# Substitutions in a nanobody against a Nonomuraea carrier domain-containing protein

Target, a carrier domain-containing protein from Nonomuraea: MDELHEIVTSLIEKTLGMAAGELGPDTELNSAGLTSLRMVELLTELEERLSIEFPDEMIEPGTFRSARSLTDSVRRLVL

Starting nanobody, numbered sequentially along its chain: QVQLQESGGGLVQAGGSLRLSCAGSGRLSDAAELAWFRQAPGKEREFVSSIFSPDDLTVYRDSVKGRFTIARDNAANAVYLQMNSLKPEDTAVYYCAAKYRGESSGYWGQGTQVTVSS

The two are predicted to dock like this:
């Protein structure tokens, strides 16, 4: 239980133009408007804000399915 | 290789404050992430706080948010954890950790004991 999920959720909301708190943890991001271009923008922002690099095998549809799945992937790249 | 050493732990009454310090043998300003974890007897080690380069984005465990503050001091090559409004449930050994870009595992200190009496 920590702020990482909140930070990832907030970055997704910002990328999709959603209001704070609007995005549920299991909402399908494709249905919420996560296009390929927005996914690249989101990935870039996460890598910059958290000083991480997503390995190529992690850049897949399952990773970007929801705020929860993306947060789980980010947890593998931080302490 | 980076060696980390915590200091500043001790015994304090509930409601009190402590500041933990972590010094490193390597450049902590180059770390992608600096963090504090803690482990109480019989429990798994748990995340407390992180600070990420380059913009010093901070992340906290929900139970310490608003009471603890992580800060980096590049001139002193140190990271700190200011702990206010301490509660008995904060009693644990506190560990400093650092992770560098491109490395799969982090470096860990030996830990410093924090004991909060009621």
């Amino acid at each position: 239980m920590d702020e990482l999920h909140e930070i990832v959720t907030s970055l997704i909301e910002k990328t999709l133009g959603m209001a704070a708190g609007e995005l549920g943890p299991d909402t399908e991001l494709n249905s919420a408007g996560l296009t390929s271009l927005r996914m690249v923008e989101l990935l870039t922002e996460l890598e910059e804000r958290l000083s991480i690099e997503f390995p190529d095998e992690m850049i897949e549809p399952g990773t970007f399915r929801s705020a929860r799945s993306l947060t789980d992937s980010v947890r593998r790249l931080v302490l | 290789q980076v060696q980390l050493q915590e200091s500043g732990g001790g015994l304090v009454q509930a409601g009190g404050s402590l500041r933990l310090s972590c010094a490193g043998s390597g450049r902590l300003s180059d770390a992608a992430e600096l963090a504090w974890f803690r482990q109480a007897p019989g429990k798994e080690r748990e995340f407390v706080s992180s600070i990420f380069s380059p913009d010093d984005l901070t992340v906290y465990r929900d139970s310490v948010k608003g009471r603890f503050t992580i800060a980096r001091d590049n001139a002193a090559n140190a990271v700190y954890l200011q702990m206010n409004s301490l509660k008995p449930e904060d009693t644990a050994v506190y560990y400093c950790a650092a992770k560098y870009r491109g490395e799969s595992s982090g470096y860990w200190g030996q830990g410093t004991q924090v004991t909060v009496s009621s």

Nothing was measured in a laboratory; all structures and outcomes were computed predictions.

1. Glu33Met, placed in the starting sequence that served as the baseline, seemed highly unfavorable to predicted binding. In CDR1, Glu33 had rested against target Val78 and Leu79 and hydrogen-bonded to the Leu79 backbone. The variant could not be placed reliably on the target. Methionine offered similar reach but no carboxylate, suggesting that the polar tip mattered.

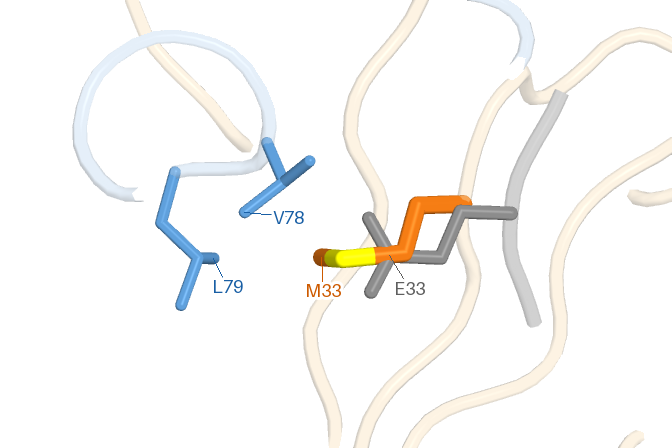
Glu33Met beside target Val78 and Leu79, with the old side chain gray, the new one orange and target residues blue. Only one of the repeated predictions is pictured each time, with dashes for its possible hydrogen bonds; a bond that most other predictions lack is treated as absent in the text.

2. Our calculations indicated that Glu33Ala strongly disfavored complex formation. Again, no dependable binding arrangement emerged. Alanine lacked both the length to reach along target Val78 and Leu79 and a side chain able to hydrogen-bond. Together, the two substitutions implied that neither a small nor a long nonpolar residue could replace glutamate.

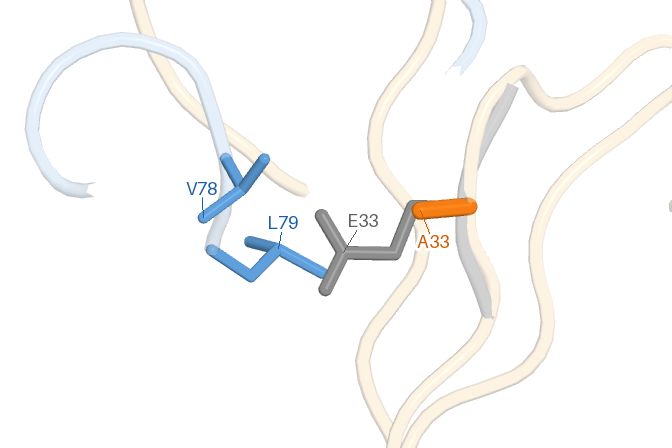
Glu33Ala laid onto the earlier design's pose, with target Val78 and Leu79.

3. The Lys99Phe variant's predicted affinity sank far below the baseline. Lys99, in CDR3, had hydrogen-bonded to the backbone of target Leu77 while lying against Leu79. With phenylalanine, the model found no convincing complex, possibly because the ring could not donate the hydrogen bond that the lysine amine had supplied.

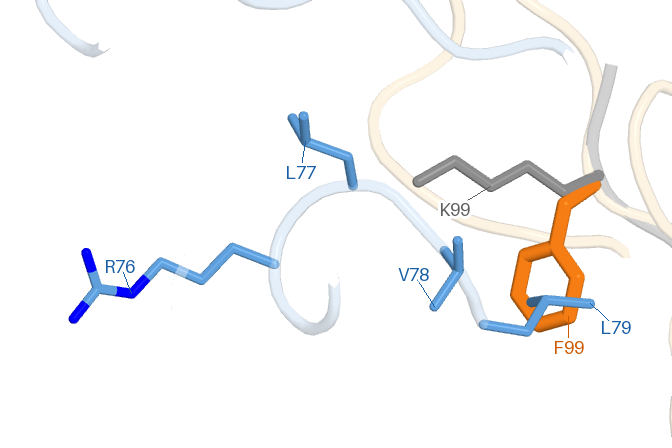
Lys99Phe laid onto the earlier design's pose, with target Arg76, Leu77, Val78 and Leu79.

4. By the model's reckoning, Ala35Gly bound about as well as the baseline. This CDR1 position only grazed target Leu79 with either residue, so the alanine methyl group apparently contributed little. The substitution was not kept.

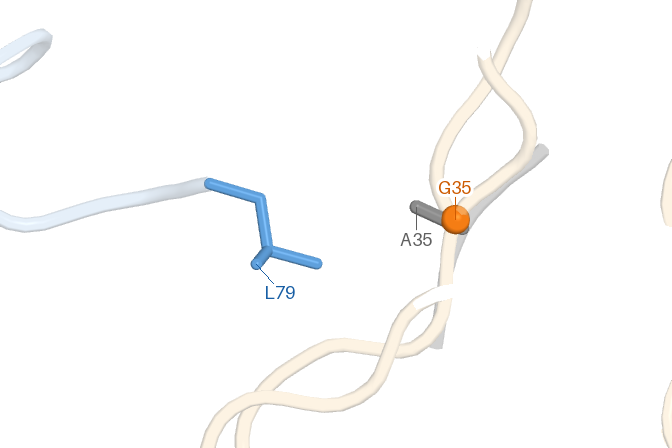
Ala35Gly near target Leu79.

5. Arg101Thr appeared largely inconsequential for predicted binding. Arg101 in CDR3 had leaned on target Ser51, whereas threonine hydrogen-bonded to the Ser51 backbone and lay against Glu53. One set of contacts may simply have compensated for the other. The baseline retained arginine.

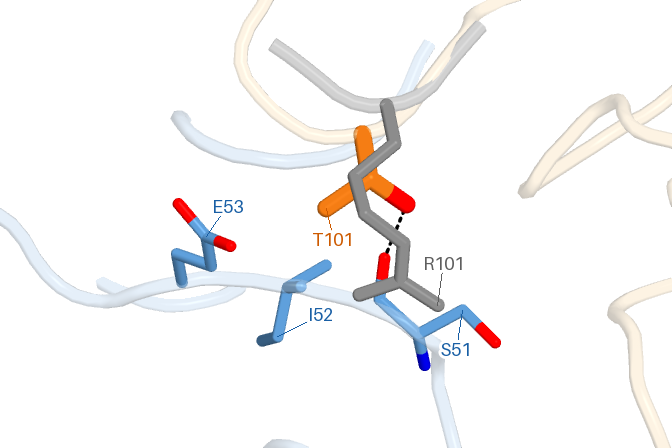
Arg101Thr with target Ser51, Ile52 and Glu53.

6. Calculations showed Phe52Gly heavily disfavoring association with the target. The CDR2 phenylalanine had nestled against target Leu50 and Val78, a hydrophobic pair well suited to an aromatic ring. Glycine left the binder's placement uncertain, presumably because removing the side chain left that surface uncovered.

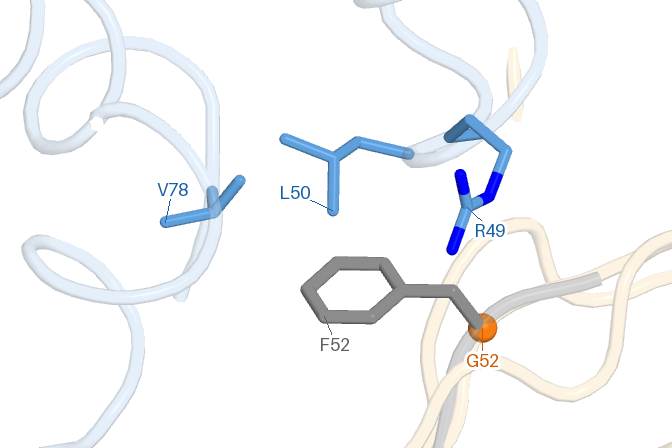
Phe52Gly laid onto the earlier design's pose, with target Arg49, Leu50 and Val78.

7. Predicted affinity for Phe52Trp fell well short of the baseline. Tryptophan preserved aromatic character, yet gave no trustworthy complex. The space beside target Leu50 and Val78 probably required a particular size and shape, which the larger indole did not match.

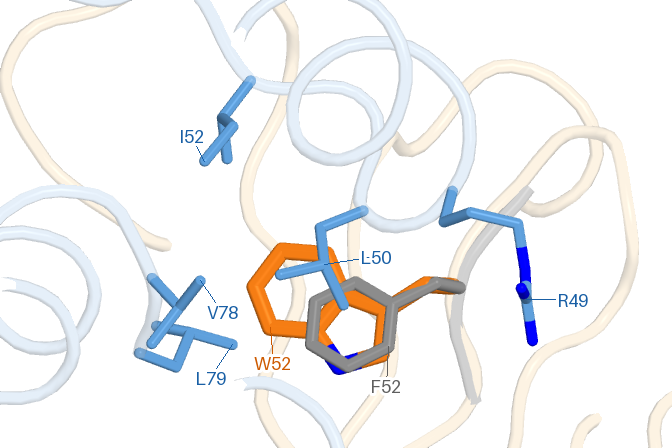
Phe52Trp laid onto the earlier design's pose, with target Arg49, Leu50, Ile52, Val78 and Leu79.

8. The model rated Pro54Leu a weaker binder than the baseline. Pro54 in CDR2 had only brushed target Glu48 and Ser51. Leucine made fuller contact with Glu48 and Arg49, and binder Ala35 settled against target Leu79, but binder Ser53 lost its backbone hydrogen bond to target Ser51. Proline's rigidity may have held the loop in position for that bond, which the added packing did not repay.

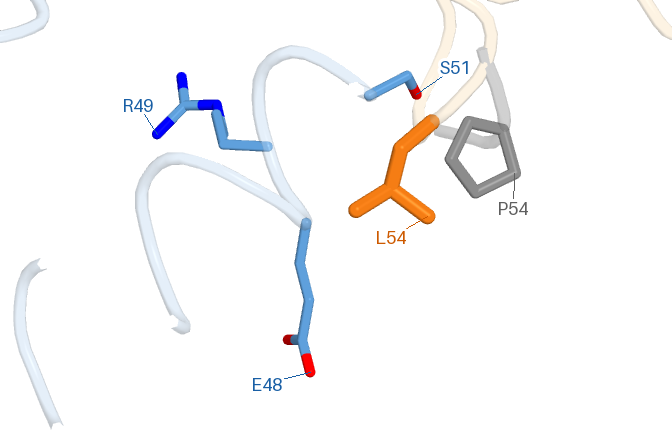
Pro54Leu with target Glu48, Arg49 and Ser51.

9. Ala97Leu seemed severely detrimental to modelled binding. Ala97, at the base of CDR3, had made only glancing contact with target Leu79, and the leucine variant had no reliable position on the target. The larger side chain may have crowded Leu79 or disturbed the nanobody's own packing.

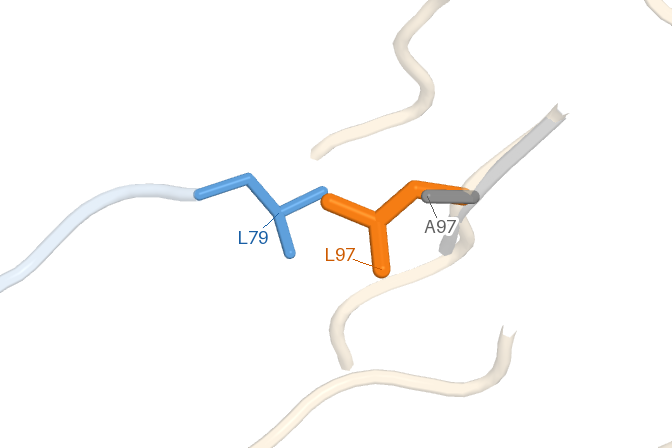
Ala97Leu laid onto the earlier design's pose, with target Leu79.

10. Our calculations indicated that Lys99Leu worked strongly against complex formation. As with phenylalanine, no credible complex was obtained. Leucine could in principle pack beside target Leu79 but could not hydrogen-bond to the Leu77 backbone, reinforcing the inference that position 99 needed its amine.

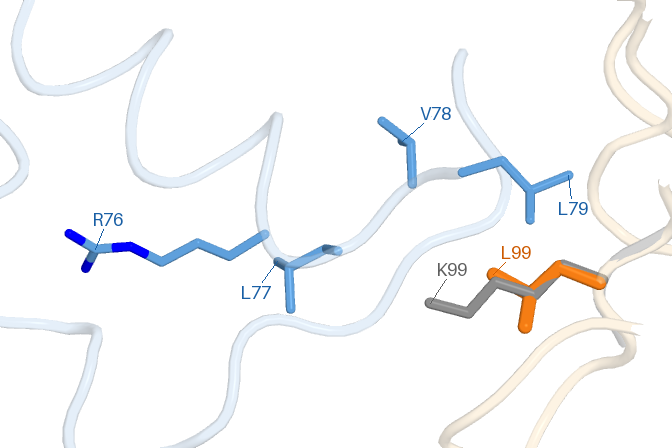
Lys99Leu laid onto the earlier design's pose, with target Arg76, Leu77, Val78 and Leu79.

11. The Ser53Arg variant's predicted affinity rose above the baseline. Ser53 in CDR2 had hydrogen-bonded to target Ser51 through both its backbone and its side chain, and arginine retained only the backbone bond. The contacts did not explain the gain. A positive charge may have suited this acidic target, although Arg53 formed no salt bridge. This design became the baseline.

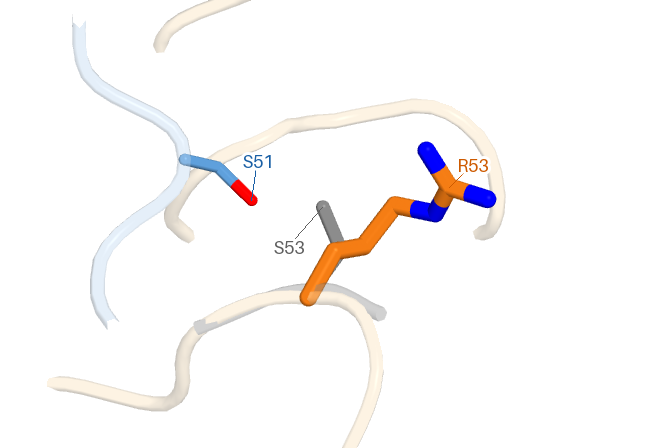
Ser53Arg beside target Ser51.

12. By the model's reckoning, Ala32Gly was a stronger binder than the Ser53Arg baseline. Ala32 in CDR1 had pressed against target Ser51, while glycine only skimmed Leu50 and Ser51. Binder Arg101 also came to rest on Ser51, as it had in the starting complex. Removing the methyl group may have eased a tight spot or let the loop adjust. The baseline now carried Ala32Gly/Ser53Arg.

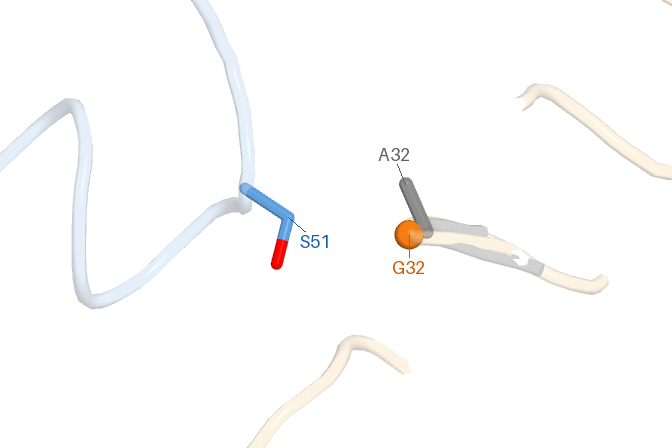
Ala32Gly beside target Ser51.

13. Val59His appeared very unfavorable to predicted binding. Val59 in CDR2 had sat against Glu3 in the target's first helix, and histidine reached both Glu3 and Leu4. The broader contact did not account for the decline. A bulkier, more polar ring may have fitted the helix less well than compact valine.

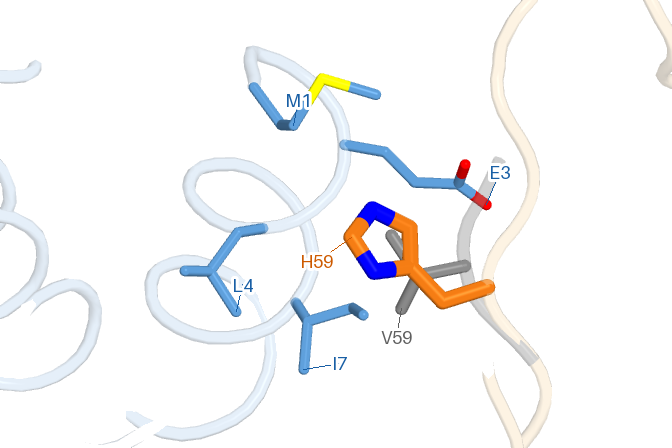
Val59His with target Met1, Glu3, Leu4 and Ile7.

14. Our calculations indicated that Ala31Phe favored complex formation. Neither residue at this CDR1 position touched the target consistently. Elsewhere, binder Leu57 gained packing against target Arg49, binder Lys65 against target Glu3, and binder Lys99 against target Val78. The benefit was therefore probably indirect, perhaps through the shape of CDR1. The baseline became Ala31Phe/Ala32Gly/Ser53Arg.

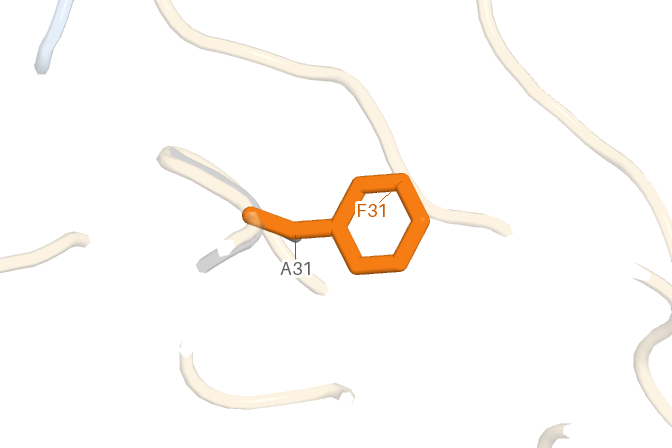
Ala31Phe, with no target residue close enough to be drawn.

15. With Gly32Leu, expected affinity dropped far below the baseline. Glycine had lain just within reach of target Ser51, and leucine left the complex poorly defined. Glycine had outperformed alanine and now leucine, consistent with very little room for a side chain at this position.

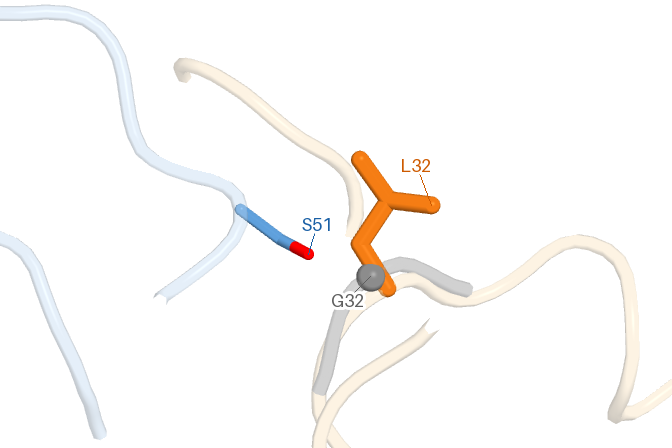
Gly32Leu beside target Ser51.

16. The model judged Lys99Leu, now in the triply substituted baseline, a much weaker binder. Here Lys99 had lain against target Val78 as well as Leu79, still hydrogen-bonding to the Leu77 backbone. Leucine again yielded no dependable arrangement, so the gains elsewhere had apparently not made the lysine dispensable.

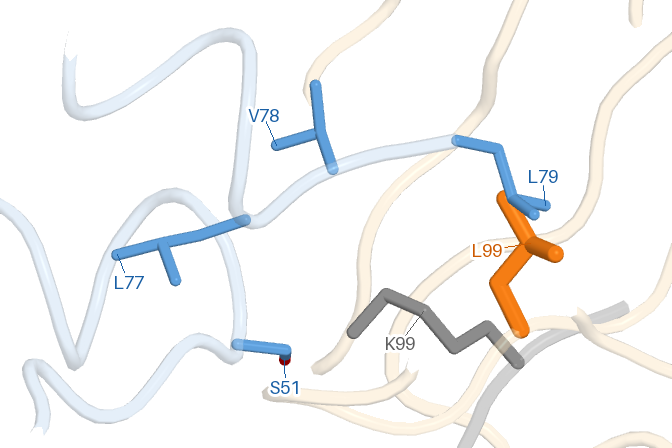
Lys99Leu laid onto the earlier design's pose, with target Ser51, Leu77, Val78 and Leu79.

17. Phe52Val seemed highly unfavorable to computed binding. Valine kept contact with target Leu50 but touched Ser51 in place of Val78, and binder Arg53 lost its backbone hydrogen bond to Ser51. Valine was probably too short to span Leu50 and Val78. With the glycine and tryptophan results, this pointed to a close fit for phenylalanine.

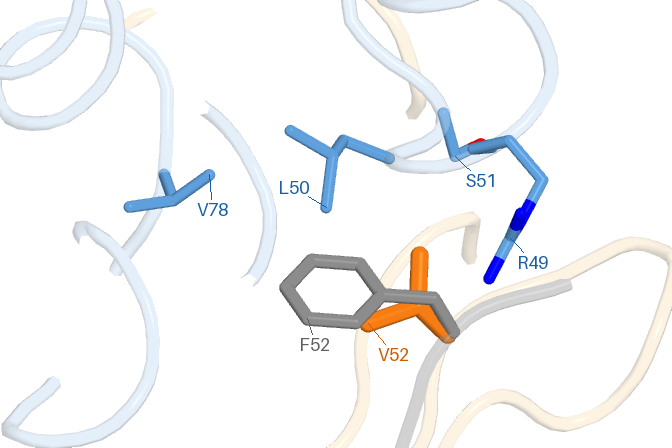
Phe52Val with target Arg49, Leu50, Ser51 and Val78.

The best design overall was Ala31Phe/Ala32Gly/Ser53Arg, from design 14. It was predicted to bind far better than the starting nanobody, with a confidently modelled interface.

Final sequence: QVQLQESGGGLVQAGGSLRLSCAGSGRLSDFGELAWFRQAPGKEREFVSSIFRPDDLTVYRDSVKGRFTIARDNAANAVYLQMNSLKPEDTAVYYCAAKYRGESSGYWGQGTQVTVSS

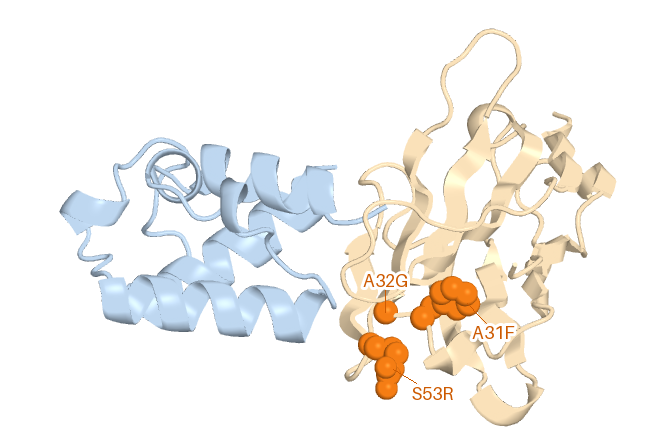
The whole final complex, with the target pale blue, the binder pale orange and side chains that differ from the start as orange spheres.

The predictions favored a binder that held the end of the target chain, Leu77 to Leu79, with both packing and backbone hydrogen bonds. Binder Glu33 and Lys99 provided these through long side chains with charged tips, and framework Phe37 added packing on Leu79. Binder Phe52 supplied a suitably sized ring across target Leu50 and Val78.

Around target Ser51, the model preferred glycine at binder position 32, proline at 54, and arginine at 53 with its backbone hydrogen bond intact. Phenylalanine at 31 helped without steady contact. Binder Arg101 finished with a salt bridge to target Glu53 and a hydrogen bond to the Glu47 backbone, although threonine had served about equally well earlier.

At the target's first helix, compact binder Val59 was preferred to histidine. Binder Tyr60 and Lys65 engaged target Glu3 through a backbone hydrogen bond and a salt bridge, respectively, while binder Leu57 covered target Ile7 and Arg49. Binder Asp62 lay near target Asp2, a possible repulsion. These last four binder positions were not varied.

The predictions argued against nonpolar replacements at binder positions 33 and 99, smaller or larger residues at 52, added bulk at 32, 59 or 97, and CDR2 changes that cost the backbone hydrogen bond to target Ser51.